# Fitting a helical minibinder to a DUF982 protein

How does a small protein cover a greasy patch that has charges all around it? Nonpolar side chains gain from leaving water, while charged ones pay for burial unless they find a partner. The DUF982 domain-containing protein from Bosea poses this problem at a site where two helices display phenylalanine, isoleucine and alanine among acidic and basic neighbours. Every structure here is modelled, and every gain, loss or lack of change is a computational estimate, not a measurement.

The target sequence: MNTEHFERPVVILVGLGHPAAISSVMEAYMFLVDWPPSKRDPAHHFAIKACLAAMRGDVEAETVRGIFVTLAEKYDILAPDAVAFTAPYKEGPQGRA

The starting minibinder, 86 residues long: SDDAEDALVKKLLAKMKALRRILKGAPPDVVDMIFGYIVKLFDSFVESGDEESAEKVLKKIERLLKRVQNNSNLDEDTVKKIIESV

This is the structural model for those sequences.
Amino acid sequence: MNTEHFERPVVILVGLGHPAAISSVMEAYMFLVDWPPSKRDPAHHFAIKACLAAMRGDVEAETVRGIFVTLAEKYDILAPDAVAFTAPYKEGPQGRA
Amino acid sequence: SDDAEDALVKKLLAKMKALRRILKGAPPDVVDMIFGYIVKLFDSFVESGDEESAEKVLKKIERLLKRVQNNSNLDEDTVKKIIESV
């Protein structure tokens, strides 16, 4: 049972721009702990506390997801619809006439 | 300080839990916008150096809760208007 999973992953850009899917509170937490200490700000602090609260069962995973998306946007690492472009079976155009 | 920030974070998380119940069935993108606003308020509170008191932040959140609860049709445009109104 994994109550920490997001309903939708958050796709971020890591390293040299490679997409990585963050699909759970634990994965979000691990990303935040790896963030450079010199670049941590109040939004980072808030996100860490939200992850810890979710691990205790005090907050739902979707709450953490919303907070994490905001952080990723602030840090300019949120991938544009990268999941849609990297889907295994490509969502081609509908048979447009 | 860390203590004041932690106290506000706990209160904001409690308000977000209440919002999750109110927003049951709302589109995920709408939920993300509302929670993102709350994170922005916290960020501004800390970066302003206490010029924006924790009470003012919590009052904005209470107004947000009321407006969200009073709207039956939450889309992106409606949420933007609510956020600007609080």

Two binder helices meet the site. From helix 1, Val9, Leu12, Leu13 and Met16 gather around target Phe46, while Asp6 pairs with target Lys49. From helix 2, Phe35, Val39, Phe42 and Val46 cover a surface that includes target Pro42, Phe46, Gly66 and Ile67. Each mutant is built on the running best and compared with it, beginning with this design.

## Asp43Glu + Lys56Arg

What comes of two replacements that conserve charge, Asp43Glu + Lys56Arg? The pair is computed to be strongly favorable and becomes the running best. Binder Asp43 forms a salt bridge with target Lys74 while lying near the like charge of target Asp41. Glu43 keeps both relationships and, one methylene longer, also rests against target Pro42 and Ala43. Binder position 56, on helix 3, makes no lasting contact as either residue. The contacts point toward Glu43, but the two effects are not separated.

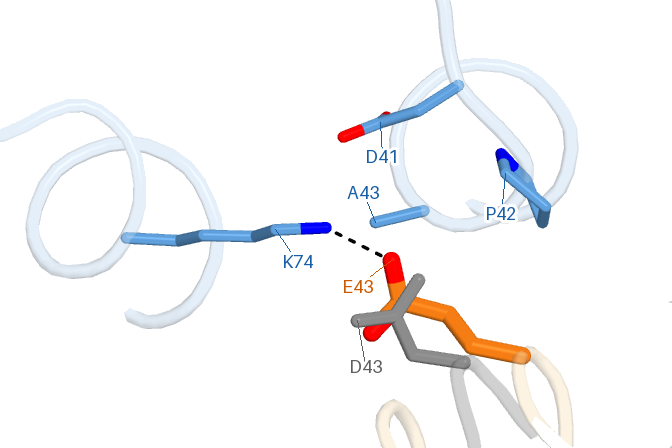
Asp43Glu, with the old side chain gray, the new one orange, and target Asp41, Pro42, Ala43 and Lys74 blue. Dashes in these pictures mark polar contacts in a single prediction; only those that persist from model to model count as bonds in the text.

## Val9Ile + Pro28Asp

How does the binder respond to Val9Ile + Pro28Asp? The computed effect is favorable, and both replacements are carried forward. In the preceding design Val9 touches only target Phe46, whereas Ile9 also reaches target Lys49. On helix 2, Pro28 only grazes target Arg8, but Asp28 forms a salt bridge with it. Added packing or charge pairing could be responsible, and this mutant alone cannot say which.

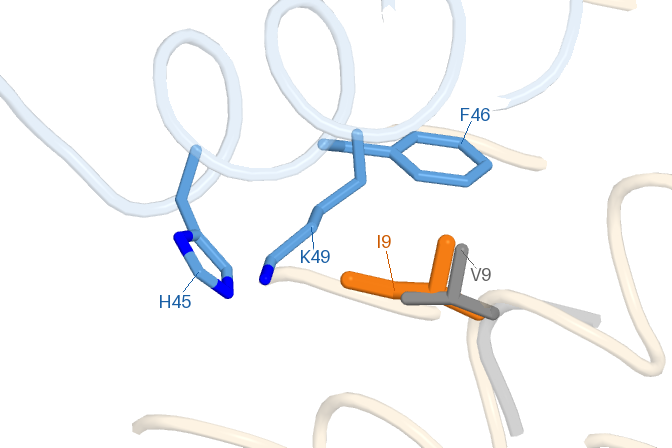
Val9Ile beside target His45, Phe46 and Lys49.

## Arg63Gln

Does removing a positive charge with Arg63Gln matter? It is computed to be neutral, and the running best stands. Neither side chain at this position on binder helix 3 keeps in contact with the target.

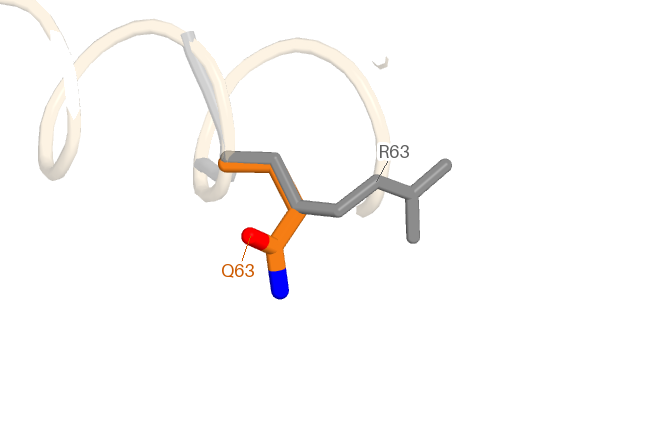
Arg63Gln, with no target residue near enough to draw.

## Ile9Val

What if Ile9Val restores the original valine? The reversal is computed to make little difference, so Ile9 stays. Here both side chains lie against target Phe46 and Lys49. Since the extra carbon is dispensable, the earlier gain most likely belongs to binder Asp28 and its pairing with target Arg8.

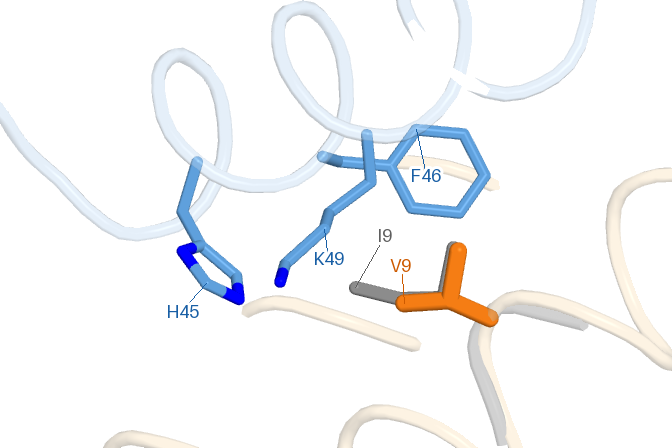
Ile9Val beside target His45, Phe46 and Lys49.

## Phe42Ile

Are two hydrophobic residues interchangeable in Phe42Ile? This replacement is computed to be strongly unfavorable and is dropped. Binder Phe42 lies against target Pro42 and Phe46, while the mutant cannot be placed reliably on the target. A flat ring suits both proline and another aromatic, and a shorter side chain that branches near the backbone plausibly lacks the reach.

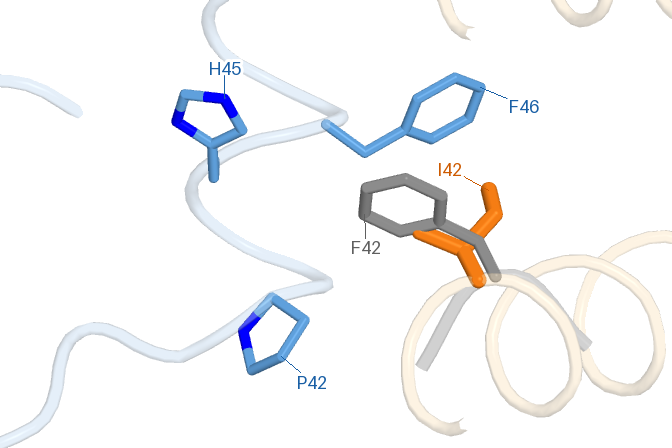
Phe42Ile with target Pro42, His45 and Phe46.

## Ile9Val + Val39Gln

What does Ile9Val + Val39Gln do? The computed result is strongly unfavorable, and neither replacement is kept. Binder Val39 sits among target Ala43, Phe46 and Thr70, but the mutant yields no dependable arrangement. Because Ile9Val alone is neutral, suspicion falls on Gln39, whose amide would probably give up water in a largely nonpolar space.

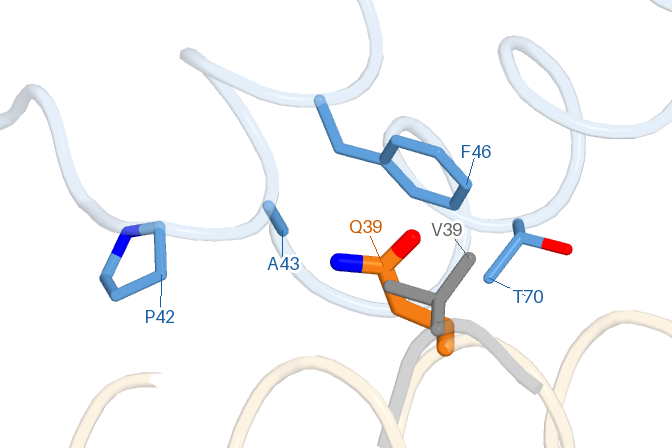
Val39Gln laid onto the earlier design's pose, with target Pro42, Ala43, Phe46 and Thr70.

## Gly36Tyr

What happens when Gly36Tyr adds a whole ring to helix 2? The effect is computed to be neutral, and glycine remains. Gly36 scarcely meets target Thr70, and Tyr36 leans on it. There is evidently room, but an added contact need not bring a net benefit.

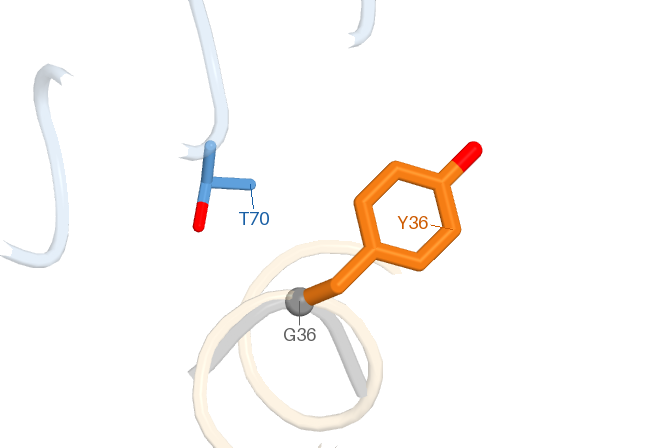
Gly36Tyr next to target Thr70.

## Leu12Glu + Arg21Ala

How does helix 1 take Leu12Glu + Arg21Ala? Together they are computed to be strongly unfavorable and are set aside. Binder Leu12 helps cover target Phe46, whereas Arg21 has no regular partner on the target. The mutant has no trustworthy docked structure. A carboxylate against a nonpolar ring is the likelier cause, although an effect of losing the arginine cannot be excluded.

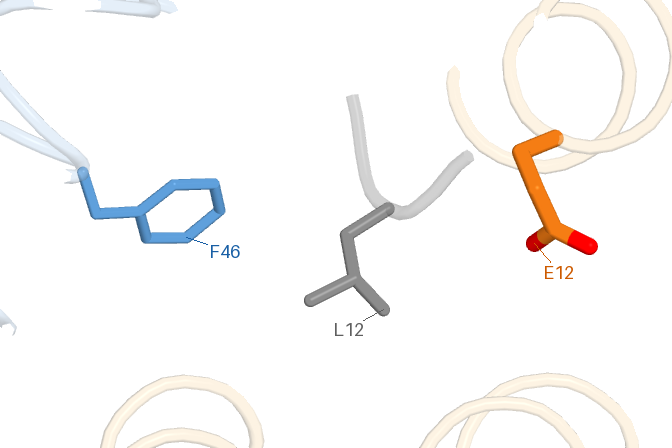
Leu12Glu laid onto the earlier design's pose, near target Phe46.

## Val39Ile

What is one more carbon worth in Val39Ile? It is computed to be favorable, and this mutant becomes the running best. Ile39 retains valine's contacts with target Ala43, Phe46 and Thr70 and adds target Ile67, which valine misses in the preceding design. Elsewhere, binder Phe35 also meets that isoleucine, and binder Lys17 pairs with target Glu60. Set beside the glutamine result, this suggests that the space rewards extra volume when it is nonpolar.

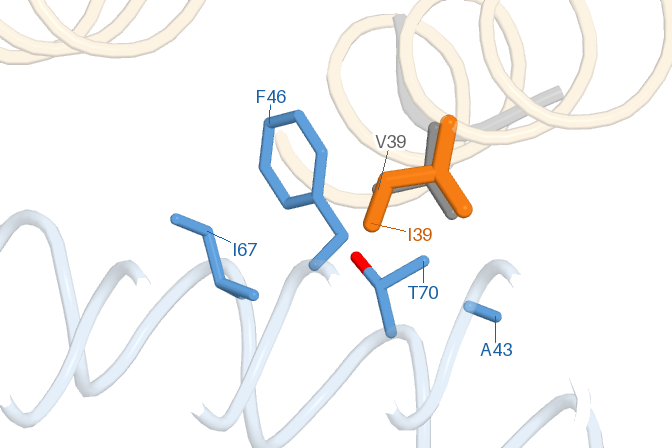
Val39Ile among target Ala43, Phe46, Ile67 and Thr70.

## Asp6Tyr

What follows when Asp6Tyr trades a charge for a ring? The trade is computed to be strongly unfavorable, so Asp6 stays. Tyr6 still touches target Lys49, but aspartate's salt bridge to it is gone. Target Glu60 also switches its salt bridge from binder Lys17 to Arg20. Packing beside the target's lysine appears to be a poor substitute for balancing its charge.

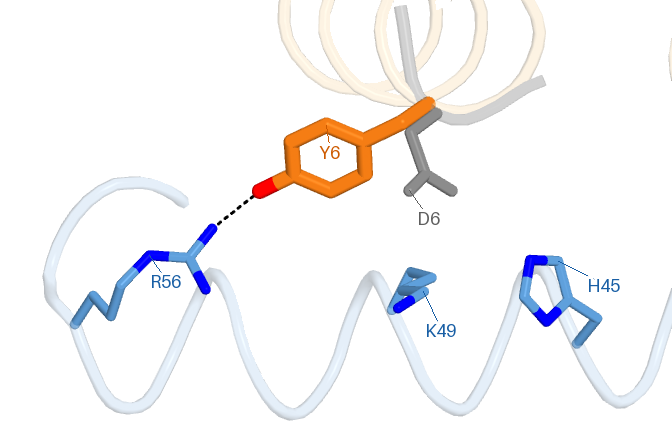
Asp6Tyr with target His45, Lys49 and Arg56.

## Ile9Lys + Met16Phe

Where does Ile9Lys + Met16Phe lead? To an outcome computed to be strongly unfavorable, which leaves the running best unchanged. Binder Ile9 contacts target Phe46 and Lys49, and binder Met16 contacts target Phe46 and Ile67. The mutant's placement is too uncertain to read. Lysine may be repelled by target Lys49, or a rigid ring may not fit where flexible methionine does.

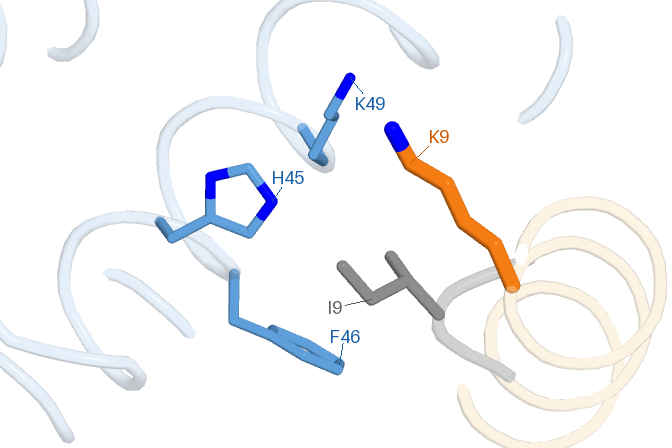
Ile9Lys laid onto the earlier design's pose, with target His45, Phe46 and Lys49.

## Leu13Val + Phe42Leu

What if two side chains shrink but stay nonpolar, as in Leu13Val + Phe42Leu? This mutant is computed to be strongly unfavorable and is not kept. Binder Leu13 covers target Phe46 and Ala50, and binder Phe42 meets the same target ring. With both trimmed, no convincing complex emerges. Lost coverage of that ring is a reasonable inference, though each replacement's share is unknown.

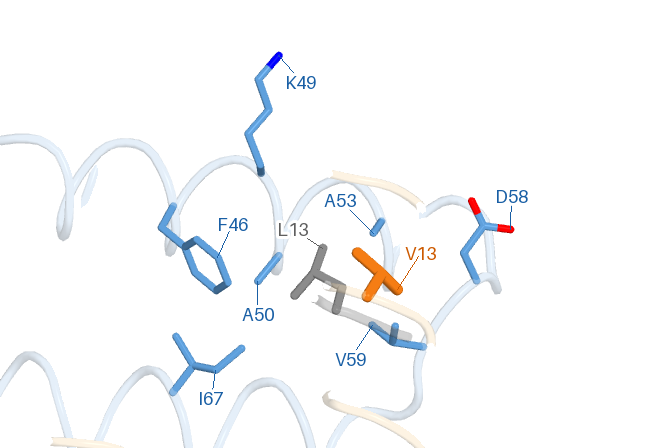
Leu13Val laid onto the earlier design's pose, with target residues including Phe46, Ala50 and Val59.

## Asp6Glu

Does the length of the acid matter in Asp6Glu? The computed effect is neutral, and aspartate is retained. Glu6 preserves the salt bridge with target Lys49 and adds a hydrogen bond to target His45. Taken with the tyrosine mutant, this suggests that charge matters more here than exact length.

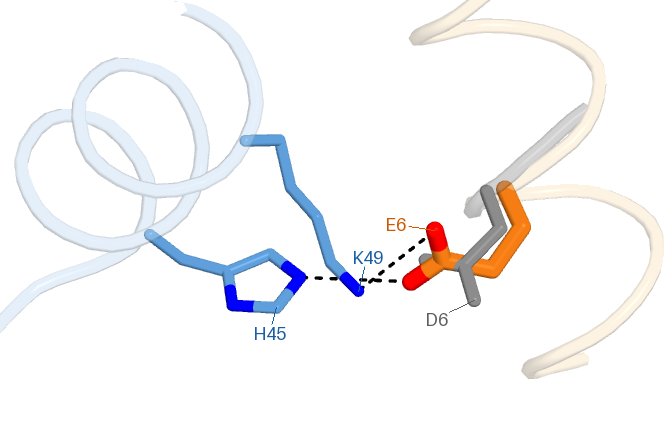
Asp6Glu beside target His45 and Lys49.

## Leu13Tyr

How does a larger side chain fare in Leu13Tyr? It is computed to be about even with the running best, which keeps leucine. Tyr13 retains the packing against target Phe46 and Ala50, hydrogen bonds to their backbone, and extends to target Lys49, Val59 and Ile67. These richer contacts do not explain the absence of a gain.

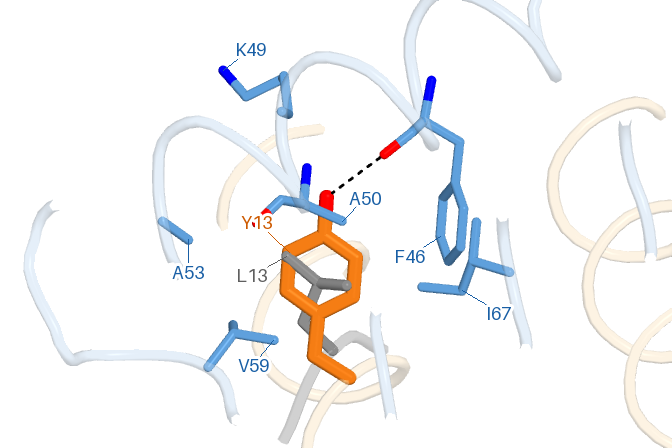
Leu13Tyr among target Phe46, Lys49, Ala50, Ala53, Val59 and Ile67.

## Lys17Ser + Ala18Glu

What is the effect of making helix 1 more negative with Lys17Ser + Ala18Glu? The pair is computed to be neutral and is not adopted. Binder Lys17 lies along target Val59 and Glu60, forming a salt bridge with the latter, while Ser17 only brushes that loop. Binder position 18 has no persistent contact either way. The bridge seems expendable, unless the two replacements offset each other.

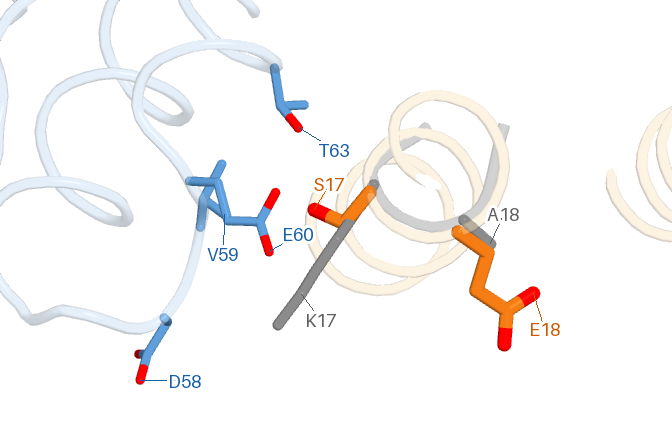
Lys17Ser + Ala18Glu with target Asp58, Val59, Glu60 and Thr63.

## Phe35Ile + Phe42Gln

What happens when Phe35Ile + Phe42Gln exchanges two rings on helix 2? The combination is computed to be unfavorable, and both phenylalanines stay. Ile35 keeps the contacts with target Gly66 and Ile67 and adds Thr70. Gln42 still lies against target Pro42 and Phe46 and hydrogen bonds to the proline's backbone, while binder Lys17 loses target Glu60. Glutamine may supply some of phenylalanine's reach without its broad nonpolar face, but the accompanying replacement prevents a firm conclusion.

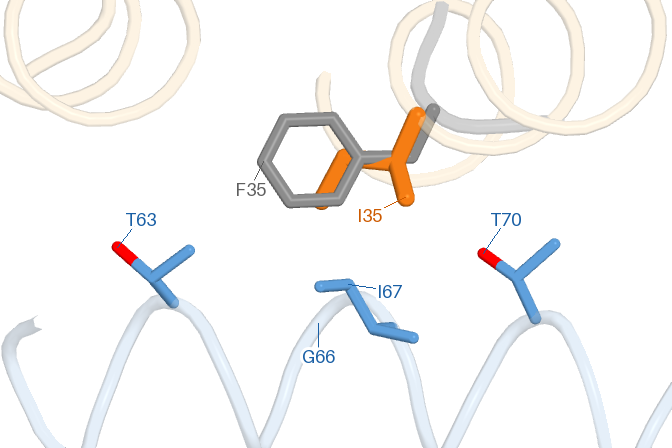
Phe35Ile with target Thr63, Gly66, Ile67 and Thr70.

## Phe42Glu + Glu43Tyr

What if ring and acid change places, as in Phe42Glu + Glu43Tyr? The swap is computed to be strongly unfavorable and is discarded. Binder Glu42 loses target Pro42 and hardly reaches target Phe46. Binder Tyr43 rests on target Thr70, without the former salt bridge to target Lys74. The whole binder shifts, and its Met16 comes away from target Phe46. Lost packing and lost charge pairing may both contribute.

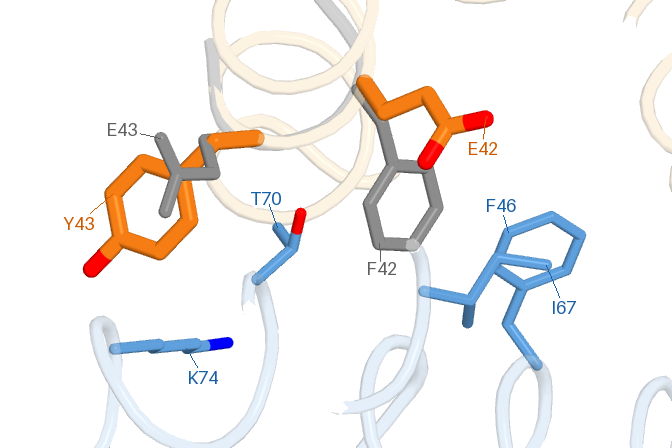
Phe42Glu + Glu43Tyr, with the old binder laid onto the new pose, near target Phe46, Ile67, Thr70 and Lys74.

## Lys17Ser

What does Lys17Ser do by itself? It is computed to have no appreciable effect, and lysine remains. Serine again gives up the salt bridge to target Glu60, but here binder Arg21 takes over the pairing, and binder Leu13 gains target Val59. Such compensation may explain why the lysine is dispensable.

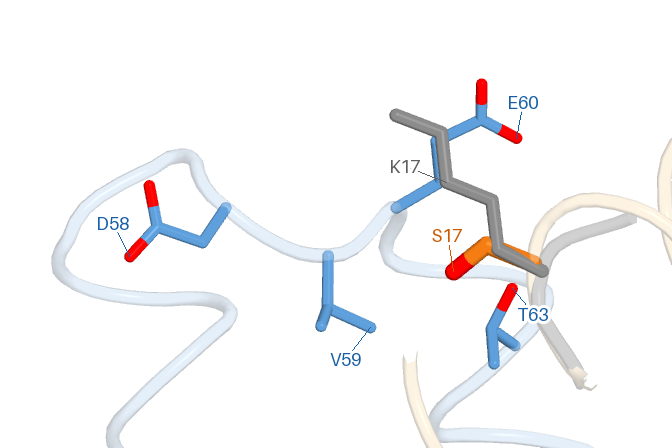
Lys17Ser near target Asp58, Val59, Glu60 and Thr63.

## Asp6Ser + Glu43Phe

How does the design fare when Asp6Ser + Glu43Phe replaces two acids? The outcome is computed to be strongly unfavorable, and the running best holds. Binder Ser6 makes only glancing contact with target His45 and Lys49. Binder Phe43 spreads over target Ala43, Phe46, Thr70, Leu71 and Lys74, yet the salt bridges to both lysines are gone, and binder Met16 and Phe35 lose packing. The new ring apparently cannot make up for these losses, although neither replacement is tested alone.

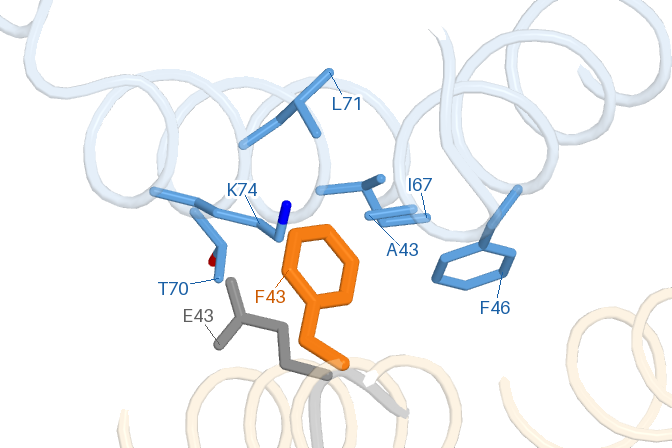
Glu43Phe, with the old binder laid onto the new pose, among target Ala43, Phe46, Ile67, Thr70, Leu71 and Lys74.

## The resulting design

The overall best is the mutant obtained with Val39Ile: SDDAEDALIKKLLAKMKALRRILKGAPDDVVDMIFGYIIKLFESFVESGDEESAERVLKKIERLLKRVQNNSNLDEDTVKKIIESV

It carries Val9Ile + Pro28Asp + Val39Ile + Asp43Glu + Lys56Arg. Relative to the start, this set is computed to be strongly favorable, and the interface is predicted with confidence.

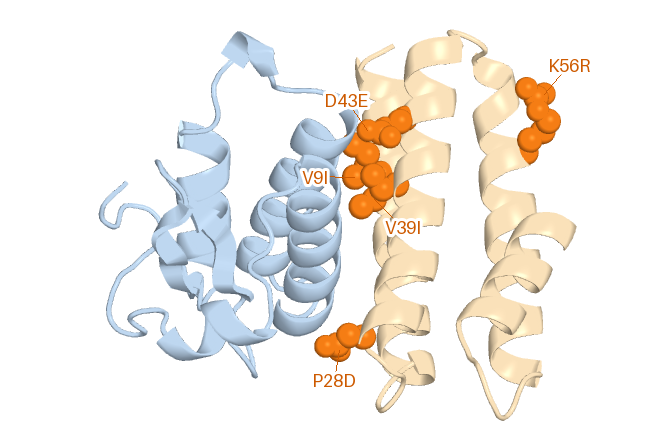
The final complex, with the target pale blue, the binder pale orange and side chains that differ from the start as orange spheres.

What, then, does this target want? The predictions favor nonpolar cover for target Phe46, supplied by binder positions 9, 12, 13, 16, 39 and 42, with binder Phe35 alongside on target Gly66 and Ile67. Isoleucine does best of the residues tried at 39, and phenylalanine at 42. Position 9 accepts valine or isoleucine, and position 13 leucine or tyrosine, while leucine at 12 and methionine at 16 complete the cluster.

Around that core, the predictions favor acids at binder positions 6, 28 and 43, facing target Lys49, Arg8 and Lys74 respectively. Binder positions 17, 36 and 63 tolerate the replacements tried. With the caution that several lessons come from paired replacements, the predictions argue against putting charged or amide side chains into the core, shortening the residues at 13 and 42, or trading the acids at 6 and 43 for aromatic packing.